User: What is the target, and where does the binder sit on it?

Model: It is an Opitutaceae protein of the polyketide cyclase / dehydrase and lipid transport family, possibly a single domain of it. The site covers the edge and face of a beta sheet, beside a helix. All structures and binding outcomes here are predictions from modeled complexes, not measurements.

User: The target's sequence is: MQTRLLTLTLAAPRATAFNFLADIENLPAWTGGLCEWVELHREGWWAYTALGELAVETKVDDIAGVIDLSLRHVSGWSLVIPLRVRSDGEGGALVHAACRQTAGLTDEHYERLFEALLTGLRELPAQLHPELAVA

The starting design, a 79-residue minibinder, is: GEAKLLTEEDLDGETFNPDKVDDDNVYVPDNLKDYDMDVIHFEENDKYLVILVDRKTKKVVPALLSKEKYEKVKKEYNQ

The predicted pose of the binder on its target:
């Protein structure tokens, strides 16, 4: 089983970064093509991905900067992406993203999922940059 | 294994694989008061990914710890 940690610095304020990442509707925007779209069903949120439909679960604590994201496949495997969002003390944000391989996810599938996530997360500083984020 | 130190030029995409480091061989700094600490608990194997960030330099020191070692770090950090 593998765990990878990505650390990135954003010019965006902590609240901006936290709210963006905690919003399940933004999954397609920052997961590097892993998630194509999401839908809210009666039972909860679903993410539609190249690997199929995944049930979305989140646990959020804004005070602690915690976003614990899990995407569960019906066959039993999950992609677990815990996020931690903190102020950098200078008006920007520091984001830590872990990507954990769970039982039932092959090394090959994990690498594909991580590469997509890495691609998307590396673009986050530009997506949320105050000077480039024009409404 | 060693924690990767990030510069400001490197911070937008640095990755670390903590599973390559045995938690018995991971050094956690004695000067914990200089760091902000974030923690991710992995329930399936009761491991704790501890992420220490130096408040002044922004250097990142990640460590994947057993529950026992994490409890010692947590106790020291809260003192």
């Amino acid at each position: 089983m593998q765990t990878r940690l990505l650390t990135l610095t954003l010019a965006a304020p902590r609240a901006t970064a936290f709210n963006f990442l905690a919003d399940i509707e933004n999954l397609p925007a920052w997961t590097g093509g892993l998630c194509e779209w999401v839908e809210l069903h009666r039972e909860g949120w679903w993410a539609y991905t190249a690997l199929g439909e995944l049930a979305v679960e989140t646990k959020v604590d804004d005070i602690a900067g915690v976003i614990d994201l899990s995407l569960r496949h019906v066959s039993g495997w999950s992609l677990v992406i815990p996020l931690r969002v903190r102020s950098d003390g200078e008006g920007g944000a520091l984001v830590h993203a872990a990507c954990r391989q769970t039982a039932g996810l092959t090394d090959e599938h994990y690498e594909r999922l991580f590469e997509a996530l890495l691609t998307g997360l590396r673009e986050l500083p530009a997506q949320l940059h105050p000077e480039l984020a024009v409404a | 294994g060693e924690a990767k130190l990030l510069t400001e030029e490197d911070l937008d995409g640095e990755t670390f694989n903590p599973d390559k480091v045995d938690d018995d061989n991971v050094y956690v700094p004695d000067n914990l008061k200089d760091y902000d600490m974030d923690v991710i608990h992995f329930e399936e194997n009761d491991k704790y990914l501890v992420i220490l960030v130096d408040r002044k330099t922004k250097k990142v020191v990640p460590a994947l710890l057993s529950k026992e070692k994490y409890e010692k770090v947590k106790k020291e950090y809260n003192q």

Each candidate mutates the template, the best binder so far, and is compared with it. Binder Phe42 rests on target Thr3 and Arg100, and Ile51 on target Leu5 and His96. Do Phe42Leu and Ile51Gln reduce affinity?

Model: Yes, predicted affinity falls sharply, and no reliable complex emerges. A smaller side chain at 42 and a polar one at 51 probably weaken packing on the sheet, though their effects can't be separated.

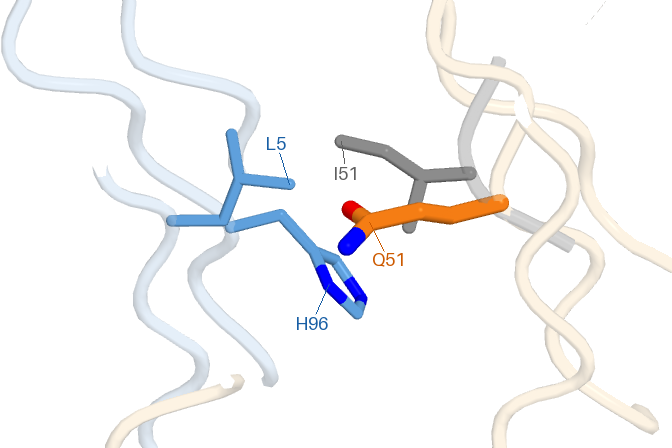
Ile51Gln by target Leu5 and His96, with old side chains gray, new ones orange and target residues blue. In every panel, a dashed line is a polar contact in that particular model; a bond that most other predictions lack is treated as absent in the text.

User: Thr15 lies against target Leu6, and Asn17 grazes target Thr3 and Arg4. I can only afford improvements. Does Thr15Val with Asn17Arg qualify?

Model: It qualifies; predicted binding goes up, making this the template. Val15 touches target Leu6 and Phe114, while Arg17 leans on target Arg4 despite their like charges. Replacing a hydroxyl with a methyl plausibly suits that greasy patch, but either mutation could be responsible.

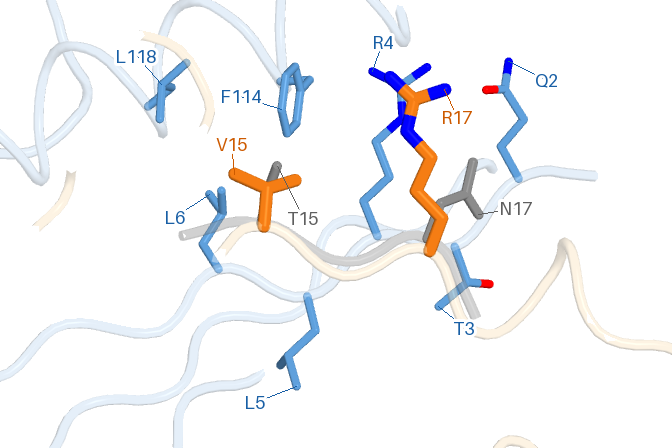
Thr15Val and Asn17Arg near target Arg4, Leu6 and Phe114.

User: Glu14 pairs backbones with target Thr7, and Lys58 hydrogen-bonds to target Asp88's backbone. What is your verdict on Glu14Arg with Lys58Tyr: help, hindrance or neither?

Model: A large hindrance, as modeled. Tyr58 keeps the bond, but Arg14 finds no stable partner. The binder shifts and Phe16 unpairs from target Leu5, so disrupted strand pairing may explain the loss.

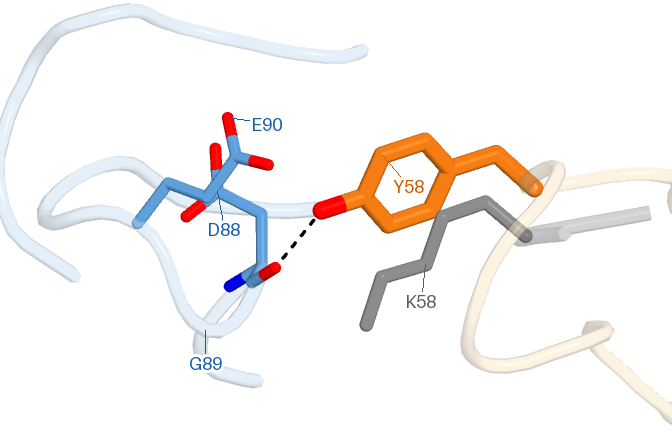
Lys58Tyr beside target Asp88.

User: Glu44 hydrogen-bonds to target Ala103's backbone. Would Glu44Arg hurt how the binder sticks?

Model: Yes, it's predicted to hurt badly, leaving no trustworthy binding arrangement. Glu44 forms a salt bridge with target Arg100 in the starting design, so this spot probably favors an acid.

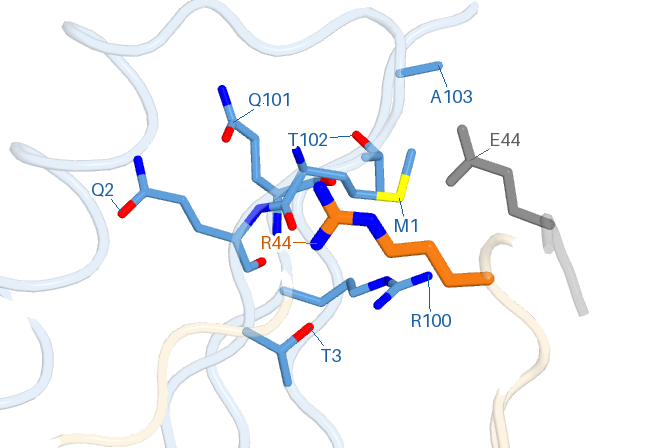
Glu44Arg laid onto the earlier pose, near target Arg100 and Ala103.

User: Leu11 only brushes target Thr9 and Arg122. Would Leu11Met count as affinity maturation?

Model: No, computed affinity stays about flat. Met11 makes no lasting contact, and there was apparently little to lose.

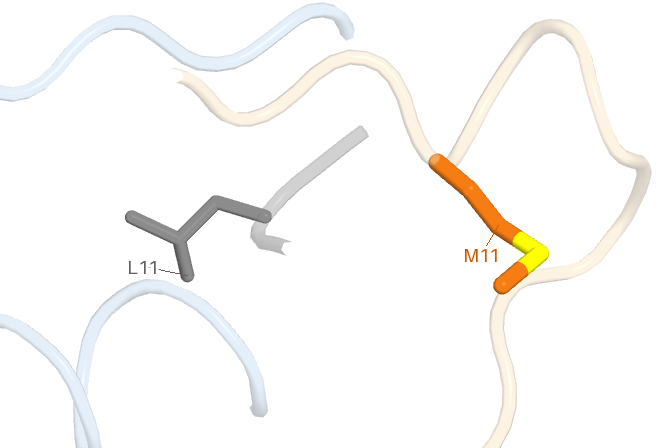
Leu11Met, with the old binder laid onto the new pose and no target residue close enough to draw.

User: Does Lys58Glu, changing the residue bonded to target Asp88's backbone, reduce affinity?

Model: Yes, predicted affinity drops steeply. Glu58 hardly reaches Asp88, and the binder slides, with Asp19 and Val21 now pairing with target Leu5 and Thr3 while Glu14 and Val15 lose their contacts. Losing the lysine beside an acidic target residue may be the cause, with repulsion adding to it.

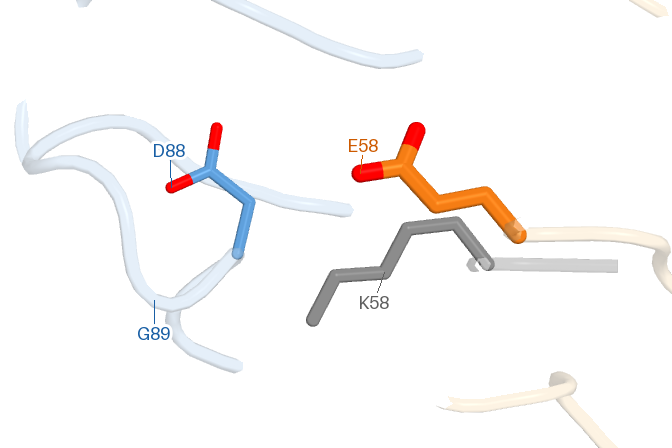
Lys58Glu by target Asp88 and Gly89.

User: Glu8 has no regular partner, Glu14 pairs with target Thr7, and Ile51 sits on target Leu5 and His96. Do Glu8Gln, Glu14Phe and Ile51Met earn a place in my budget?

Model: They don't; predicted binding goes far down. Gln8 stays free and Met51 keeps the same partners, but Phe14 merely skims Thr7. The binder moves, breaking Met37's backbone bond to target Arg86. Lost backbone bonding may matter, though no single mutation can be blamed.

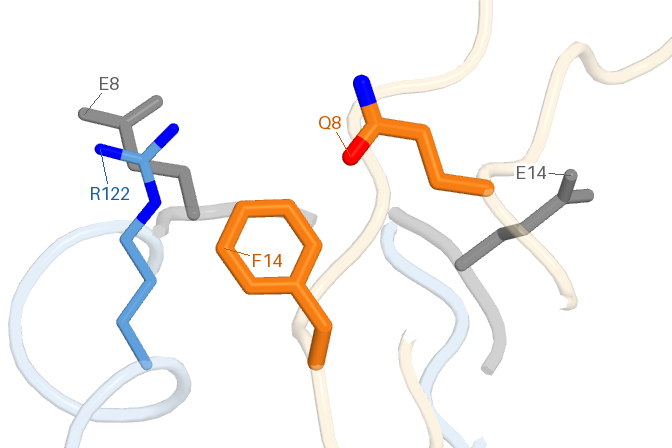
Glu14Phe and Glu8Gln near target Arg122, with the old binder laid onto the new pose.

User: Back to Glu44 and its bond to target Ala103. Is Glu44Asn a help, a hindrance or neither?

Model: A major hindrance in the prediction. Asn44 only grazes target Arg100, and the binder shifts, undoing the contacts of Glu14 and Val15. Since a neutral replacement fares badly too, glutamate's charge or reach probably matters.

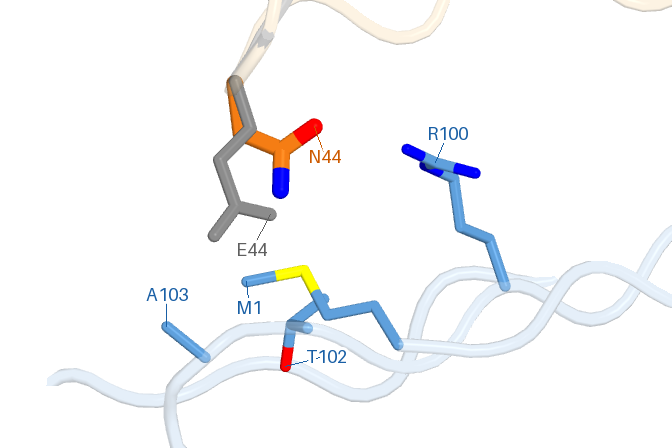
Glu44Asn near target Arg100 and Ala103.

User: Binder Thr7 has no stable contact, Glu14 pairs with the target's Thr7, and Asp36 forms a salt bridge with target Arg86. Would Thr7Ile, Glu14Asn and Asp36Asn hurt?

Model: No, likely no real effect on predicted binding. Ile7 stays free, Asn14 keeps the pairing and rests on target Thr7, and Asn36 touches Arg86 without the bridge. Position 14 seems able to change if its backbone pairing survives.

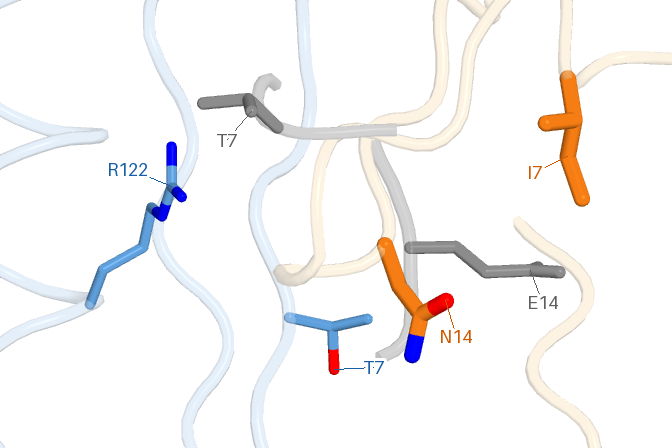
Glu14Asn and Thr7Ile, with target Thr7 and Arg122.

User: Would Thr7Tyr, at that same unengaged binder position, mature affinity?

Model: No, modeled affinity is essentially unchanged. Tyr7 finds no steady partner either, so the position probably lies outside the interface.

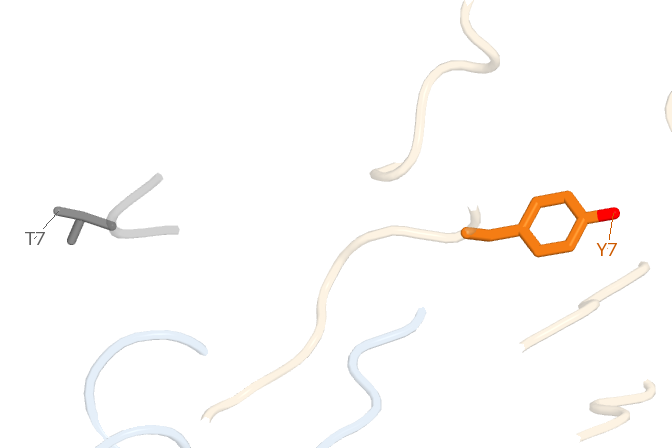
Thr7Tyr, with the old binder laid onto the new pose and no target residue within drawing range.

User: Asp19 touches target Gln2 and Thr3, and Phe42 touches target Thr3 and Arg100. Do Asp19Gln and Phe42Met lower affinity?

Model: Yes, predicted affinity decreases. Met42 keeps those partners, but the strand slides. Gln19 and Val21 pair with target Leu5 and Thr3, and Pro18 takes over from Val15 on target Leu6 and Phe114. The new contacts apparently don't repay those lost.

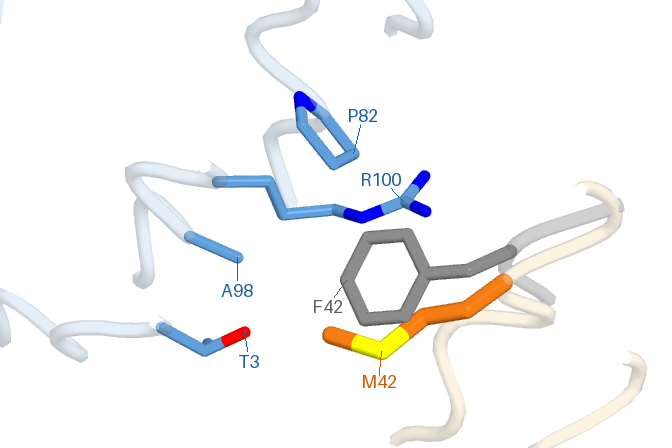
Phe42Met near target Thr3, Pro82, Ala98 and Arg100.

User: Binder Thr7 is free, Asp10 brushes target Arg122, and Glu14 pairs with target Thr7. Do Thr7Ile, Asp10Glu and Glu14Asn qualify as an improvement?

Model: They don't; predicted binding is about flat. Ile7 and Glu10 hold nothing steadily, and Asn14 again preserves the pairing, so little changes at the interface.

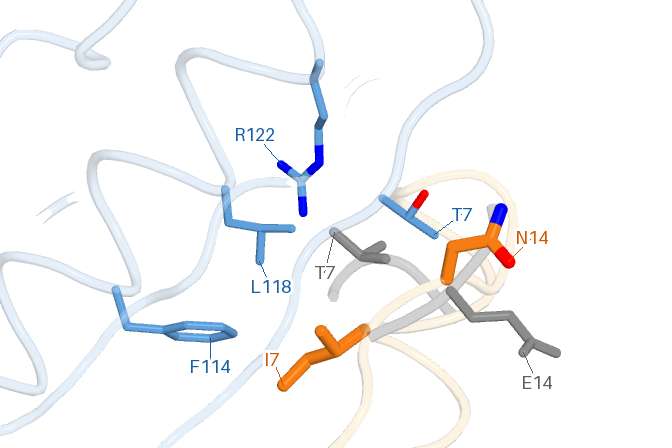
Glu14Asn and Thr7Ile, with target Thr7, Phe114, Leu118 and Arg122.

User: Pro18 skims target Thr3, Arg4 and Leu5, Asp19 touches target Gln2 and Thr3, and Asn45 hydrogen-bonds to target Arg100. Your verdict on Pro18Tyr, Asp19Phe and Asn45Asp?

Model: A help, by prediction, and this becomes the template. The strand changes register, so different residues line up with the target. Tyr18 covers target Arg4, Leu6 and Phe114, displacing Val15, while Phe19 pairs with and rests on target Leu5. Asp45 forms a salt bridge with Arg100, as Glu9 does with target Arg122, and Glu14 moves to target Thr9 and Leu10.

Other candidates slide similarly and lose ground, so the aromatic packing or added charge pairs may be what pays here. No mutation is isolated.

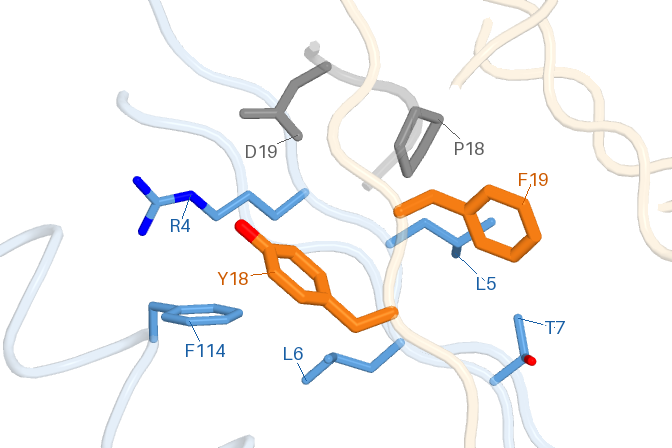
Asp19Phe and Pro18Tyr near target Arg4, Leu5, Leu6 and Phe114, with the old binder laid onto the new pose.

User: Would Asp36Asn alone hurt, given Asp36's salt bridge with target Arg86?

Model: No, the prediction shows little effect. Asn36 still lies against Arg86. The bridge seems dispensable, perhaps because binder Asp38 also engages that arginine.

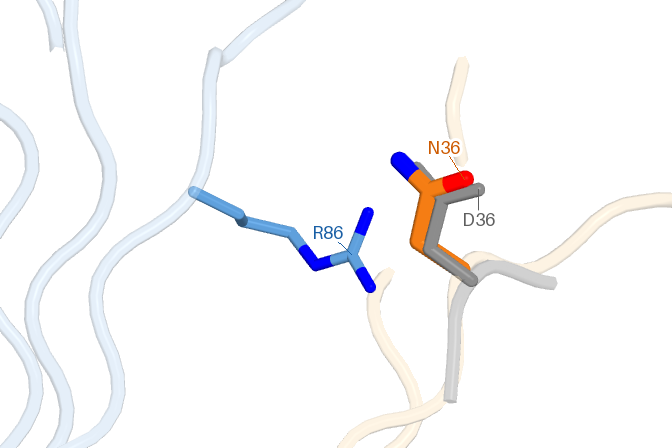
Asp36Asn beside target Arg86.

User: Phe16 now sits among target Leu6, Leu8, Leu118 and Arg122. Is Phe16Leu affinity-maturing?

Model: Yes, it matures predicted affinity and is carried into the template. Leu16 keeps those partners and adds target Leu121, while binder Leu11 settles on Arg122. A smaller, branched side chain probably fits between the target's strand and helix better than a flat ring.

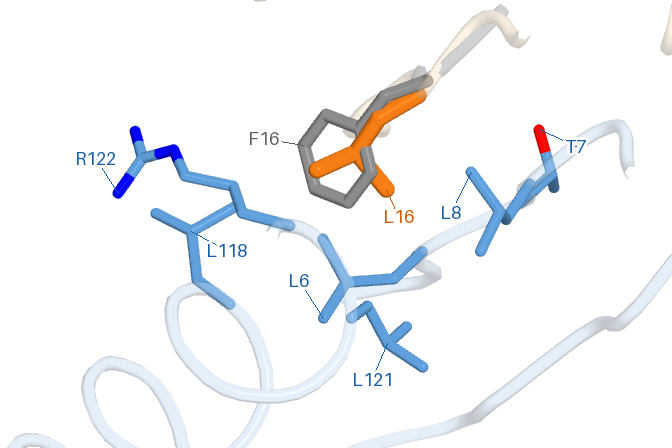
Phe16Leu among target Leu6, Leu8, Leu118, Leu121 and Arg122.

User: Leu11 rests on target Arg122, and Arg17 pairs with target Thr7. Asp38 touches target Arg84 and His96 and forms a salt bridge with target Arg86. Do Leu11Glu, Arg17Asn and Asp38Gln reduce affinity?

Model: Yes, computed affinity declines. Asn17 keeps the pairing, but Glu11 disengages, and Gln38 trades its bridge for hydrogen bonds to the backbone of target Ala64 and Val85. Binder Glu9's bridge to Arg122 and Leu16's contact with target Leu121 also go. The lost charge pairs and packing could both contribute.

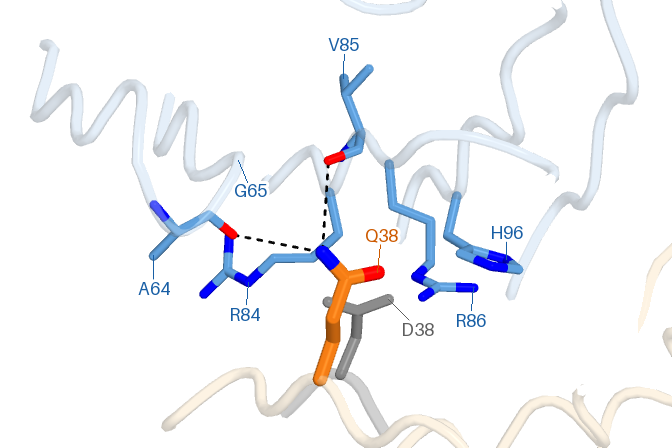
Asp38Gln near target Ala64, Arg84, Val85 and Arg86.

User: Leu16 fills the target's leucine-lined pocket, Arg17 pairs with target Thr7, and Tyr18 hydrogen-bonds to target Arg4 and covers Leu6 and Phe114. Are Leu16Phe, Arg17Ser and Tyr18Pro worth my budget?

Model: No, predicted binding falls a long way. The strand slips, and Phe16 leaves the pocket to pair with Thr7. Ser17 scarcely meets target Leu5, and Pro18 retains only Phe114. Proline lacks tyrosine's reach and hydroxyl, which may help explain the slip.

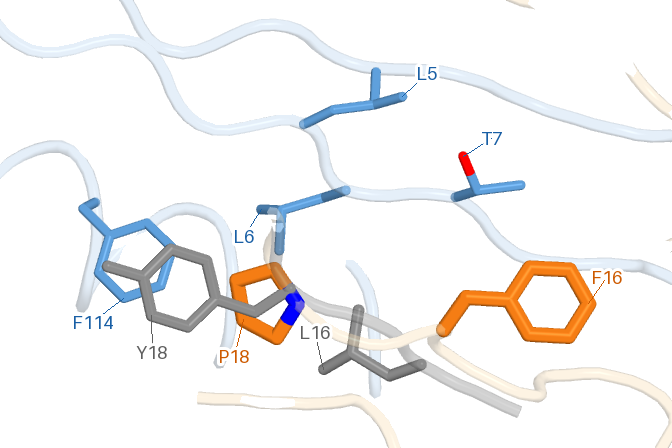
Leu16Phe and Tyr18Pro near target Leu6, Thr7 and Phe114, with the old binder laid onto the new pose.

User: Glu14 touches target Thr9, Leu10, Ala11 and Pro125, hydrogen-bonding to Ala11's backbone. Val39's backbone bonds to target Arg84. Do Glu14Asp and Val39Phe help, hinder or neither?

Model: They hinder predicted binding. Phe39 keeps its bond, while the shorter Asp14 retains only Thr9 and Pro125. Reduced reach or the added bulk at 39 could be responsible; the contacts don't settle it.

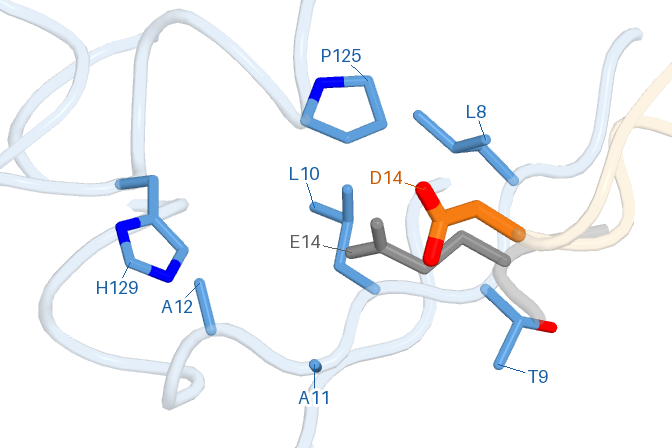
Glu14Asp near target Thr9, Leu10, Ala11 and Pro125.

User: Glu14 has those same partners, Phe19 lies on target Leu5 and Thr7, and Leu64 grazes target Thr3 and Arg100. Would Glu14Ile, Phe19Tyr and Leu64Ser hurt?

Model: No, predicted binding holds about level. Ile14 touches only Pro125, Tyr19 behaves like phenylalanine, and Ser64 loses contact. Binder Lys20 and Asp22 pick up target Gln2, and Asp23 bonds to target Met1, possibly compensating. The bond to Ala11 therefore seems not to be essential.

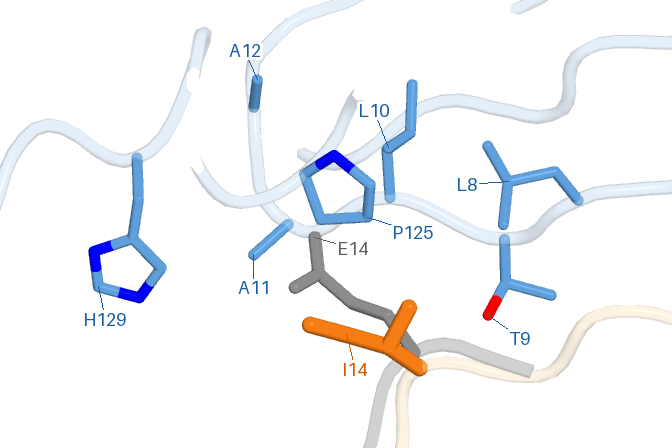
Glu14Ile near target Thr9, Ala11 and Pro125.

User: Which design is best overall?

Model: The template carrying Thr15Val, Phe16Leu, Asn17Arg, Pro18Tyr, Asp19Phe and Asn45Asp. It is predicted to bind far better than the start, with a confidently modeled interface.

Its sequence is: GEAKLLTEEDLDGEVLRYFKVDDDNVYVPDNLKDYDMDVIHFEEDDKYLVILVDRKTKKVVPALLSKEKYEKVKKEYNQ

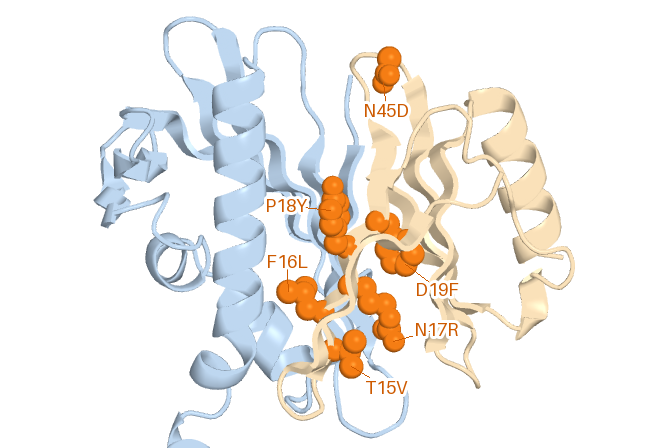
The final complex, with the target pale blue, the binder pale orange and side chains that differ from the start as orange spheres.

User: So what does this target want from a binder?

Model: The predictions favor a strand running along the sheet's edge, with binder Val15, Arg17, Phe19 and Val21 pairing with target Thr9, Thr7, Leu5 and Thr3. They favor leucine at 16 in the pocket beside the helix, and aromatics at 18, over target Leu6 and Phe114, and at 19, over target Leu5. On the sheet's face, hydrophobic Ile40, Phe42 and Ile51 supply packing, while the backbones of Met37 and Val39 hold target Arg86 and Arg84.

Around that core, the models favor acids facing the target's arginines: Glu9 by Arg122, Asp38 by Arg86, and Glu44 and Asp45 near Arg100. Lys58 suits target Asp88. Binder positions 7 and 36 tolerate the substitutions tried.

The predictions argue against arginine or asparagine at 44, glutamate at 58, and combinations that loosen the sheet packing or pull the strand away without better contacts in return. Preferences drawn from combined mutations remain the least certain.